# Nanobody mutations against a DUF86 domain-containing protein

The target is a DUF86 domain-containing protein from unclassified Theionarchaea.

Target sequence: MDIKTIREKIDELESYLNELETLLPEREDDYVNLKTKRACEKTFELACETLIDVCNIIISKKGYGKPTDNRDSVNKLAENSIISEDLGDRLKDMIGFRNLLVHRYLKVEDHLAFEQLTHEKQDFFEFIEVIDKFIEEE

Starting nanobody, numbered sequentially rather than by an antibody scheme: EVQLVESGGGQVETGGSLRLSCQASGSISGLFVVAWFRQRPGKEREFVATIRIRTDIKTYGSSVKGRFTISRDNAKSTVYLQMNSLKPEDTAVYYCYARKYDVISWGQGTQVTVSS

The two are predicted to dock like this:
Amino acid sequence: MDIKTIREKIDELESYLNELETLLPEREDDYVNLKTKRACEKTFELACETLIDVCNIIISKKGYGKPTDNRDSVNKLAENSIISEDLGDRLKDMIGFRNLLVHRYLKVEDHLAFEQLTHEKQDFFEFIEVIDKFIEEE
Amino acid sequence: EVQLVESGGGQVETGGSLRLSCQASGSISGLFVVAWFRQRPGKEREFVATIRIRTDIKTYGSSVKGRFTISRDNAKSTVYLQMNSLKPEDTAVYYCYARKYDVISWGQGTQVTVSS
């Protein structure tokens, strides 16, 4: 059941976002602690993967065509008006940042990483709200 | 990919001011993050200031907060770093940085030298 699977993924995404809020400190000085940084990075990666999974389930159900990469998964939802173009751009940035985190030779400066993670959660919650409405209309 | 060209570096006395410019090859309104970093002699590159283009949120490294101001002019595709109350420890090569998605661009840097 695609809708049941989407709801399960949304619940999973919310769980990762709640974990990230708990893990992410208020001050950058506390973020540079290696355990904190690794936990935040991994939790963020899992949230992004879960968001991409939701996109891909909808793409398959609607027949929007196979995405070429993870950012294209988000783009297909925006192109088909499942999410707004503005939200799509913000989510594609988030996916791009996630790609930087997994490339070990592309060091992400701690300040820029902390800033990105601090500002990400609203975009995830906006995605959740939009998808909740979408599946209610199915 | 965007090309970044820094300018405005030079030599200045302690207590003086300089304004650095970072001009992007395309519109900066399509970028997500623009930042300034610096590399002091014998040290690793360090964060100076950043601006999130969509929200205009600005943050600063602790050693420059209150003295430096980042700003932008979308029409000129330019980000600025106003540096006031300069100190000898501000002597460094200053680099412009931009990110769009997972693509990072660095400028070649501009030298700032603060004399006693």

Every structure and outcome here is a computer prediction, not a laboratory measurement.

Step 1. In the binder's CDR3, Y101 rests against target R71, K92 and D93, and I104 against target L100. How does Y101D with I104Y compare with the starting design? Result: Predicted binding is far weaker. Y104 still meets target L100, but D101 reaches only target R71. Losing the broad ring at 101 may matter, though neither mutation is isolated.

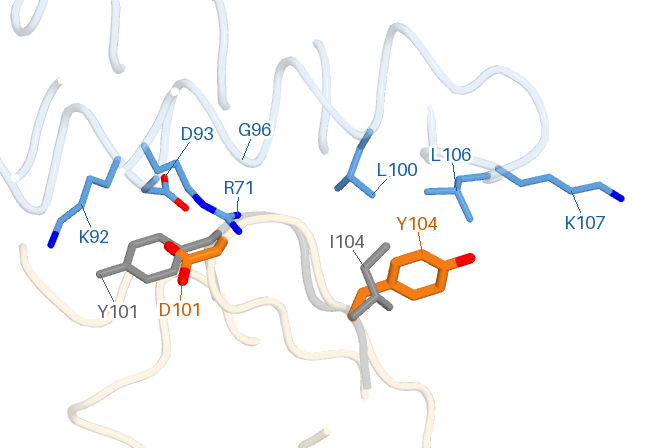
Y101D and I104Y near target R71, K92, D93 and L100, with old side chains gray, new ones orange and target residues blue. The close-ups each come from a single predicted structure, whose polar contacts are dashed; the description keeps to bonds found in a majority of the models.

Step 2. Binder R99 pairs with target D93, hydrogen-bonds to Q116 and touches L100. Beside Y101, binder D102 pairs with target R71, hydrogen-bonds to N99 and lies against G96 and L100. What do R99L, Y101Q and D102L do together? Result: The design ranks far lower. The model cannot place it reliably, so the loss of charged CDR3 contacts is only a possible cause.

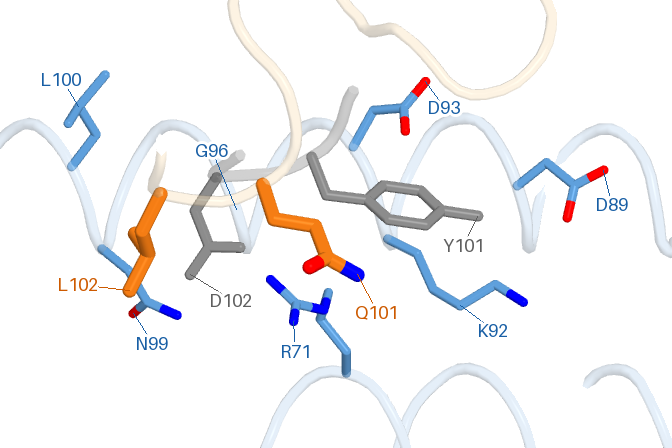
D102L and Y101Q near target R71, K92, D93 and N99.

Step 3. What happens when R99I alone replaces the arginine that meets target D93, L100 and Q116? Result: The ranking is essentially unchanged, and the starting design remains the current lead. I99 keeps contact with target L100, and binder F32 gains target F97 and Q116. This packing may offset the lost polar contacts, which include binder D102's salt bridge.

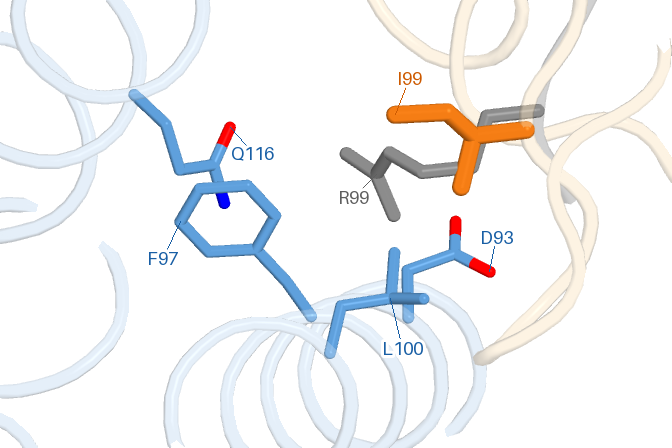
R99I with target D93, F97, L100 and Q116.

Step 4. Binder V33, in CDR1, only grazes target L112. What does V33R do? Result: Predicted binding is stronger, and this becomes the current lead. R33 forms salt bridges with target D93 and E120, while binder L31 gains target D89. The long, positive side chain probably suits an acidic patch that valine cannot reach.

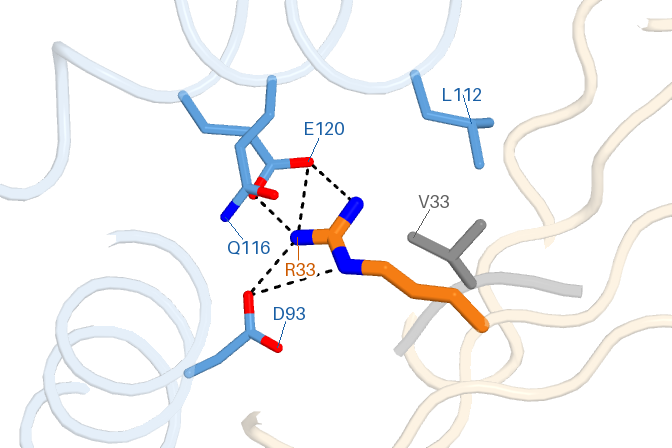
V33R with target D93, L112, Q116 and E120.

Step 5. Binder I53, in CDR2, has no lasting contact with the target. How does I53K fare? Result: It ranks lower. K53 finds no partner, and binder R33 and R52 lose their salt bridges to target D93. An unpaired positive charge may unsettle the nearby arginines.

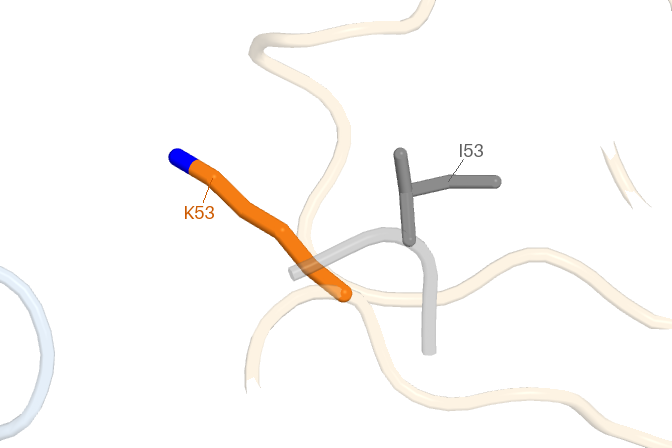
I53K, with no target residue close enough to draw.

Step 6. Binder L31 touches target D89, Y97 touches target L112, and D102 pairs with target R71. What follows from L31H, Y97M and D102V? Result: Predicted binding is much weaker. No dependable complex emerges, so contacts cannot show which mutation is responsible.

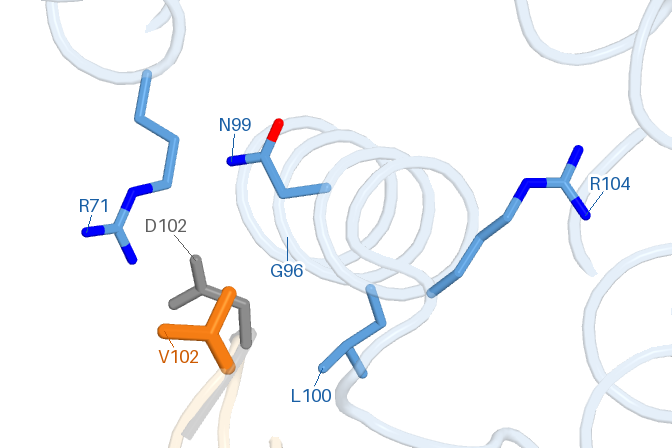
D102V with target R71, G96, N99 and L100.

Step 7. Binder Y97 lies against target L112, and Y101 against target R71, K92 and D93. How does Y97L with Y101R compare? Result: The pair ranks far below the current lead. Its placement is uncertain. Losing the rings could cost packing, and R101 might be repelled by target R71 and K92.

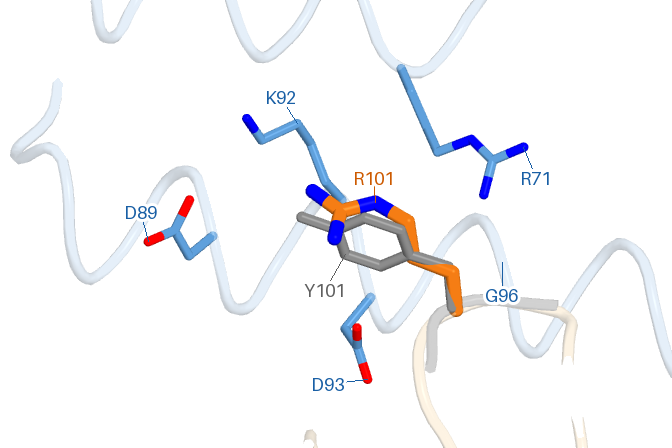
Y101R with target R71, K92 and D93.

Step 8. Binder D102 makes a salt bridge to target R71 and a hydrogen bond to target N99. What does D102W do alone? Result: The design ranks much lower. W102 touches target R71, G96 and L100 but loses those polar bonds, and binder R33 loses its salt bridges too. The site appears to favor a small acid, consistent with steps 2 and 6.

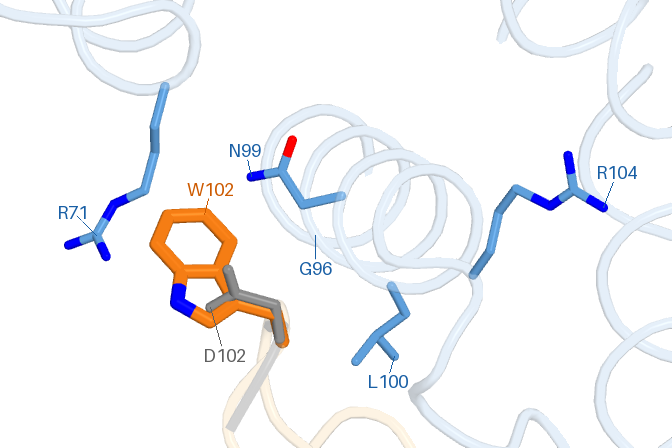
D102W with target R71, G96, N99 and L100.

Step 9. In the current lead, CDR2's R52 pairs with target D93 and E120, while binder R99 bonds to target D93 and Q116. What comes of R52K with R99P? Result: Far weaker binding is predicted, with no trustworthy binding position. Proline may distort CDR3, and lysine offers fewer hydrogen bonds than arginine, but these effects cannot be separated.

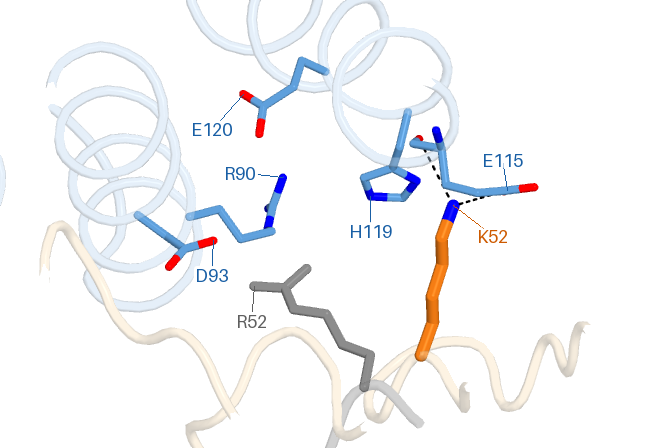
R52K with target D93, E115, H119 and E120.

Step 10. Binder L31 touches target D89, R33 pairs with target D93 and E120, and Y101 meets target R71, K92 and D93. What do L31F, R33L and Y101F do? Result: The combination ranks lower. F101 keeps the tyrosine's partners, F31 touches target D89 and R90, and L33 meets target L112. The missing salt bridges at 33 may contribute, though the mutations are not tested separately here.

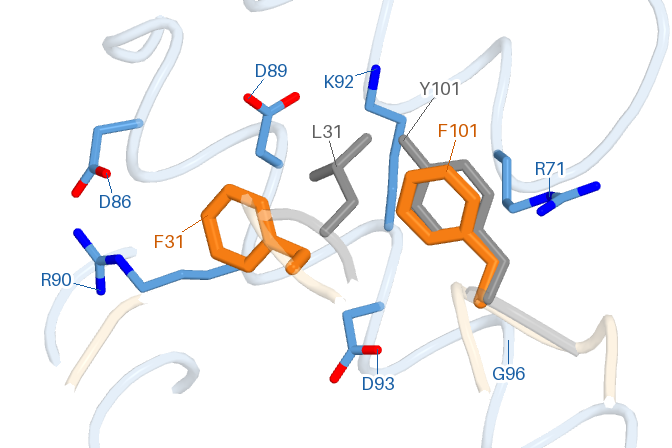
Y101F and L31F near target R71, D89, R90, K92 and D93.

Step 11. What happens when L31F alone replaces the leucine beside target D89? Result: Predicted binding is weaker. F31 holds no stable contact, and binder R52 loses target D93, although binder R54 gains a salt bridge to target D86. A bulky nonpolar ring seems poorly suited to this acidic edge, which may also bear on step 10.

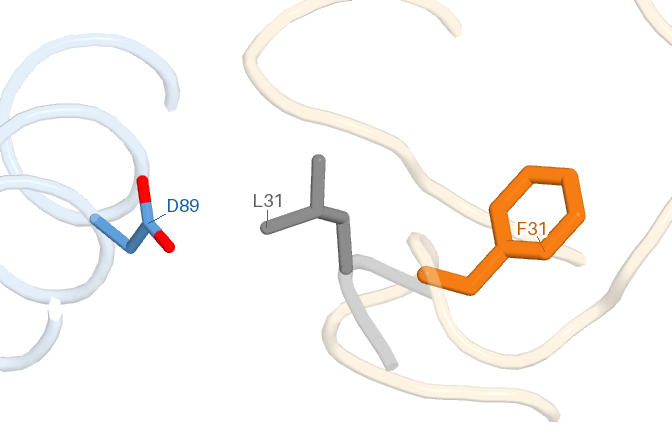
L31F with target D89.

Step 12. Binder R33 pairs with target D93 and E120, and R99 bonds to target D93 and Q116. How does R33F with R99L fare? Result: It ranks about level with the current lead, which stays. F33 lies against target L112 and E115, L99 against target F97 and L100, and binder F32 gains target D93, F97 and Q116. As in step 3, packing appears able to replace charge pairing.

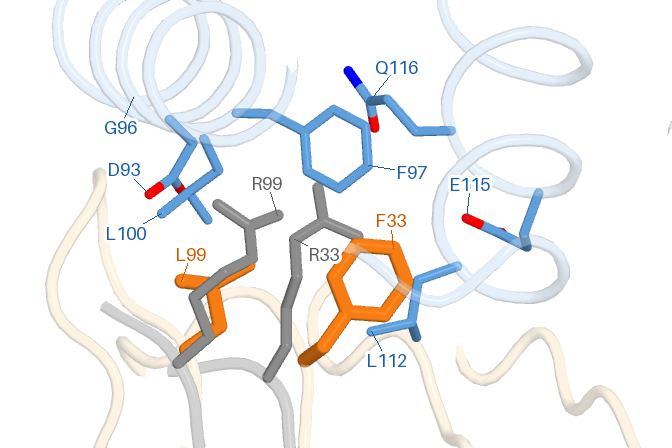
R33F and R99L near target D93, F97, L100, L112 and E115.

Step 13. Neither G30 in the binder's CDR1 nor D56 in its CDR2 keeps contact with the target. What do G30S and D56G do? Result: The design ranks higher and becomes the current lead. Neither new residue makes a lasting contact, though framework F47 gains target E109 and binder R99 gains target L100. Contacts do not readily explain the improvement; altered loop flexibility or one less negative charge might.

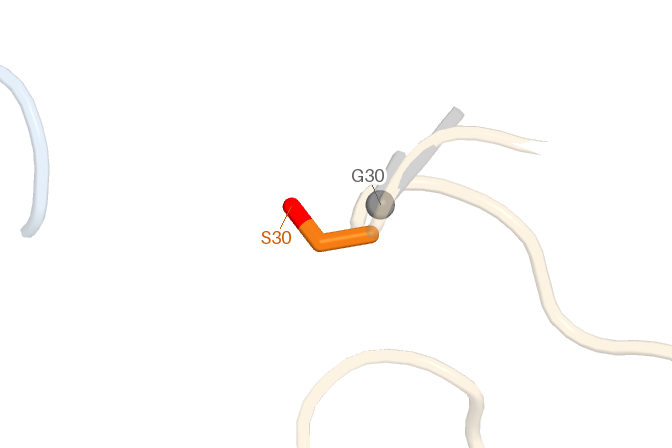
G30S, with no target residue close enough to draw.

Step 14. Binder L31 touches target D89, while I53 has no regular partner. What is the effect of L31R with I53K? Result: Predicted binding is about the same, so neither is kept. R31 forms a salt bridge with target D89 and K53 with target D93, but binder R52 shifts from target D93 and E120 to E115 and H119. Gains and losses may cancel.

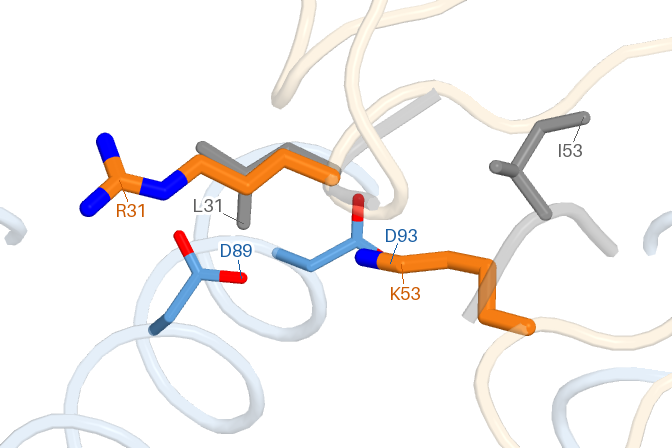
L31R and I53K with target D89 and D93.

Step 15. Binder L31 meets target D89, and T50 in CDR2 and Y97 in CDR3 both touch target L112. How do L31R, T50N and Y97W fare? Result: Stronger binding is predicted, and all three enter the current lead. R31 adds a salt bridge to target D89, while N50 and W97 stay against target L112. The charge pair and the larger ring are plausible contributors, but no mutation can be credited alone.

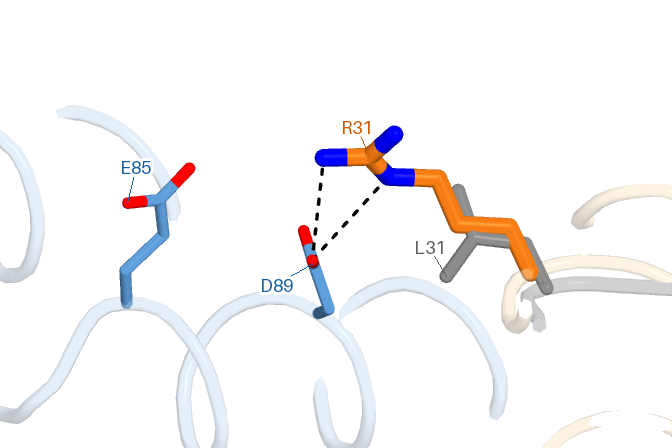
L31R with target E85 and D89.

Step 16. Binder R31 pairs with target D89, R33 bonds to target D93, E120 and Q116, and G56 has no steady partner. What do R31L, R33T and G56D do? Result: The design falls far down the ranking. L31 touches target D89 and R90 without charge pairing, T33 has no lasting contact, and D56 has none either. Binder D102 also loses target N99. Making the binder more negative opposite an acidic surface probably hurts, especially without replacement packing at 33.

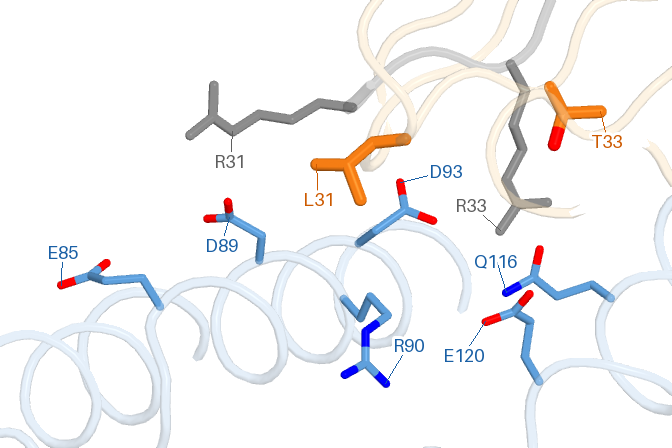
R31L and R33T near target D89, D93, Q116 and E120.

Step 17. Binder R99 contacts target D93, L100 and Q116. What does R99W do? Result: Predicted binding is far weaker, and the model finds no convincing arrangement. Since isoleucine and leucine are tolerated in steps 3 and 12, tryptophan's bulk is a likelier cause than the lost charge.

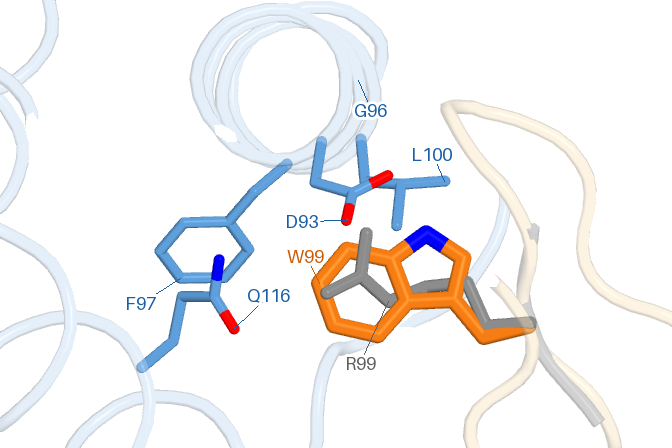
R99W with target D93, F97, L100 and Q116.

Step 18. Binder I104 rests on target L100. How does I104E compare? Result: It ranks lower and is not kept. E104 still touches target L100, so lost contact is not the explanation; a charged group probably suits this nonpolar neighbor less well.

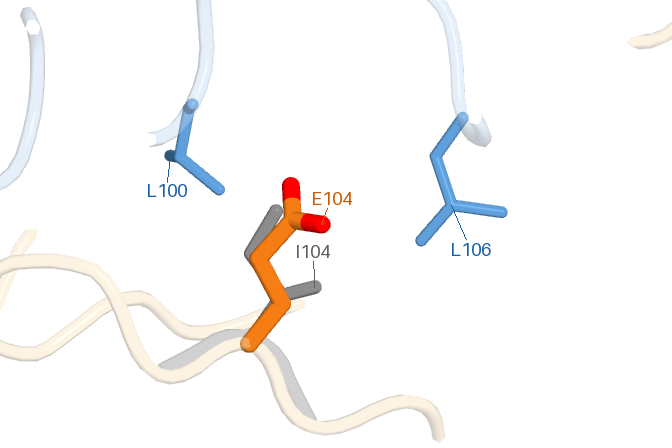
I104E with target L100 and L106.

The best design overall comes from step 15 and carries G30S, L31R, V33R, T50N, D56G and Y97W. It ranks far above the start, with a confidently modelled interface.

Final sequence: EVQLVESGGGQVETGGSLRLSCQASGSISSRFRVAWFRQRPGKEREFVANIRIRTGIKTYGSSVKGRFTISRDNAKSTVYLQMNSLKPEDTAVYYCWARKYDVISWGQGTQVTVSS

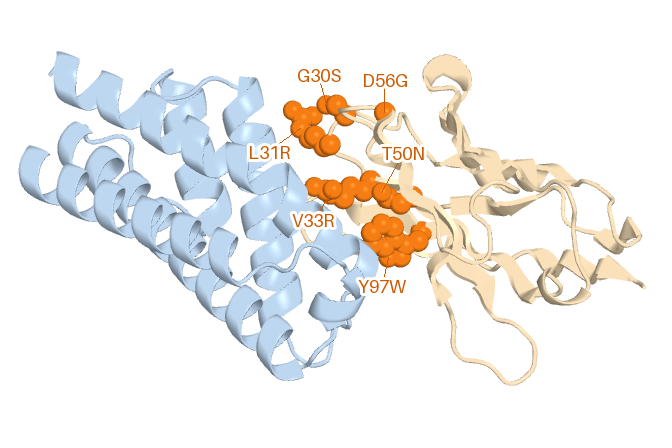
The final complex, with the target pale blue, the binder pale orange and side chains that differ from the start as orange spheres.

Against this largely helical site, the predictions favor positive side chains that reach the target's acids: binder R33 for D93 and E120, R52 and R99 for D93, and probably R31 for D89. Hydrophobic packing can substitute at 33 and 99, but brings no gain. Binder 102 favors aspartate, which meets target R71 and N99. An aromatic ring at binder 101 also appears useful, though that position is never changed alone.

Nonpolar contacts complete the modelled interface. Binder W97 and framework F47 cover target L112 alongside N50, and binder I104 covers target L100. Framework F37 meets target E109, and binder T59 hydrogen-bonds to target H111. Binder S30 and G56 are favored as a pair despite making no lasting contact. The predictions argue against tryptophan at binder 99 or 102, phenylalanine at 31, glutamate at 104, lysine added alone at 53, and removing the CDR1 arginines without supplying other contacts.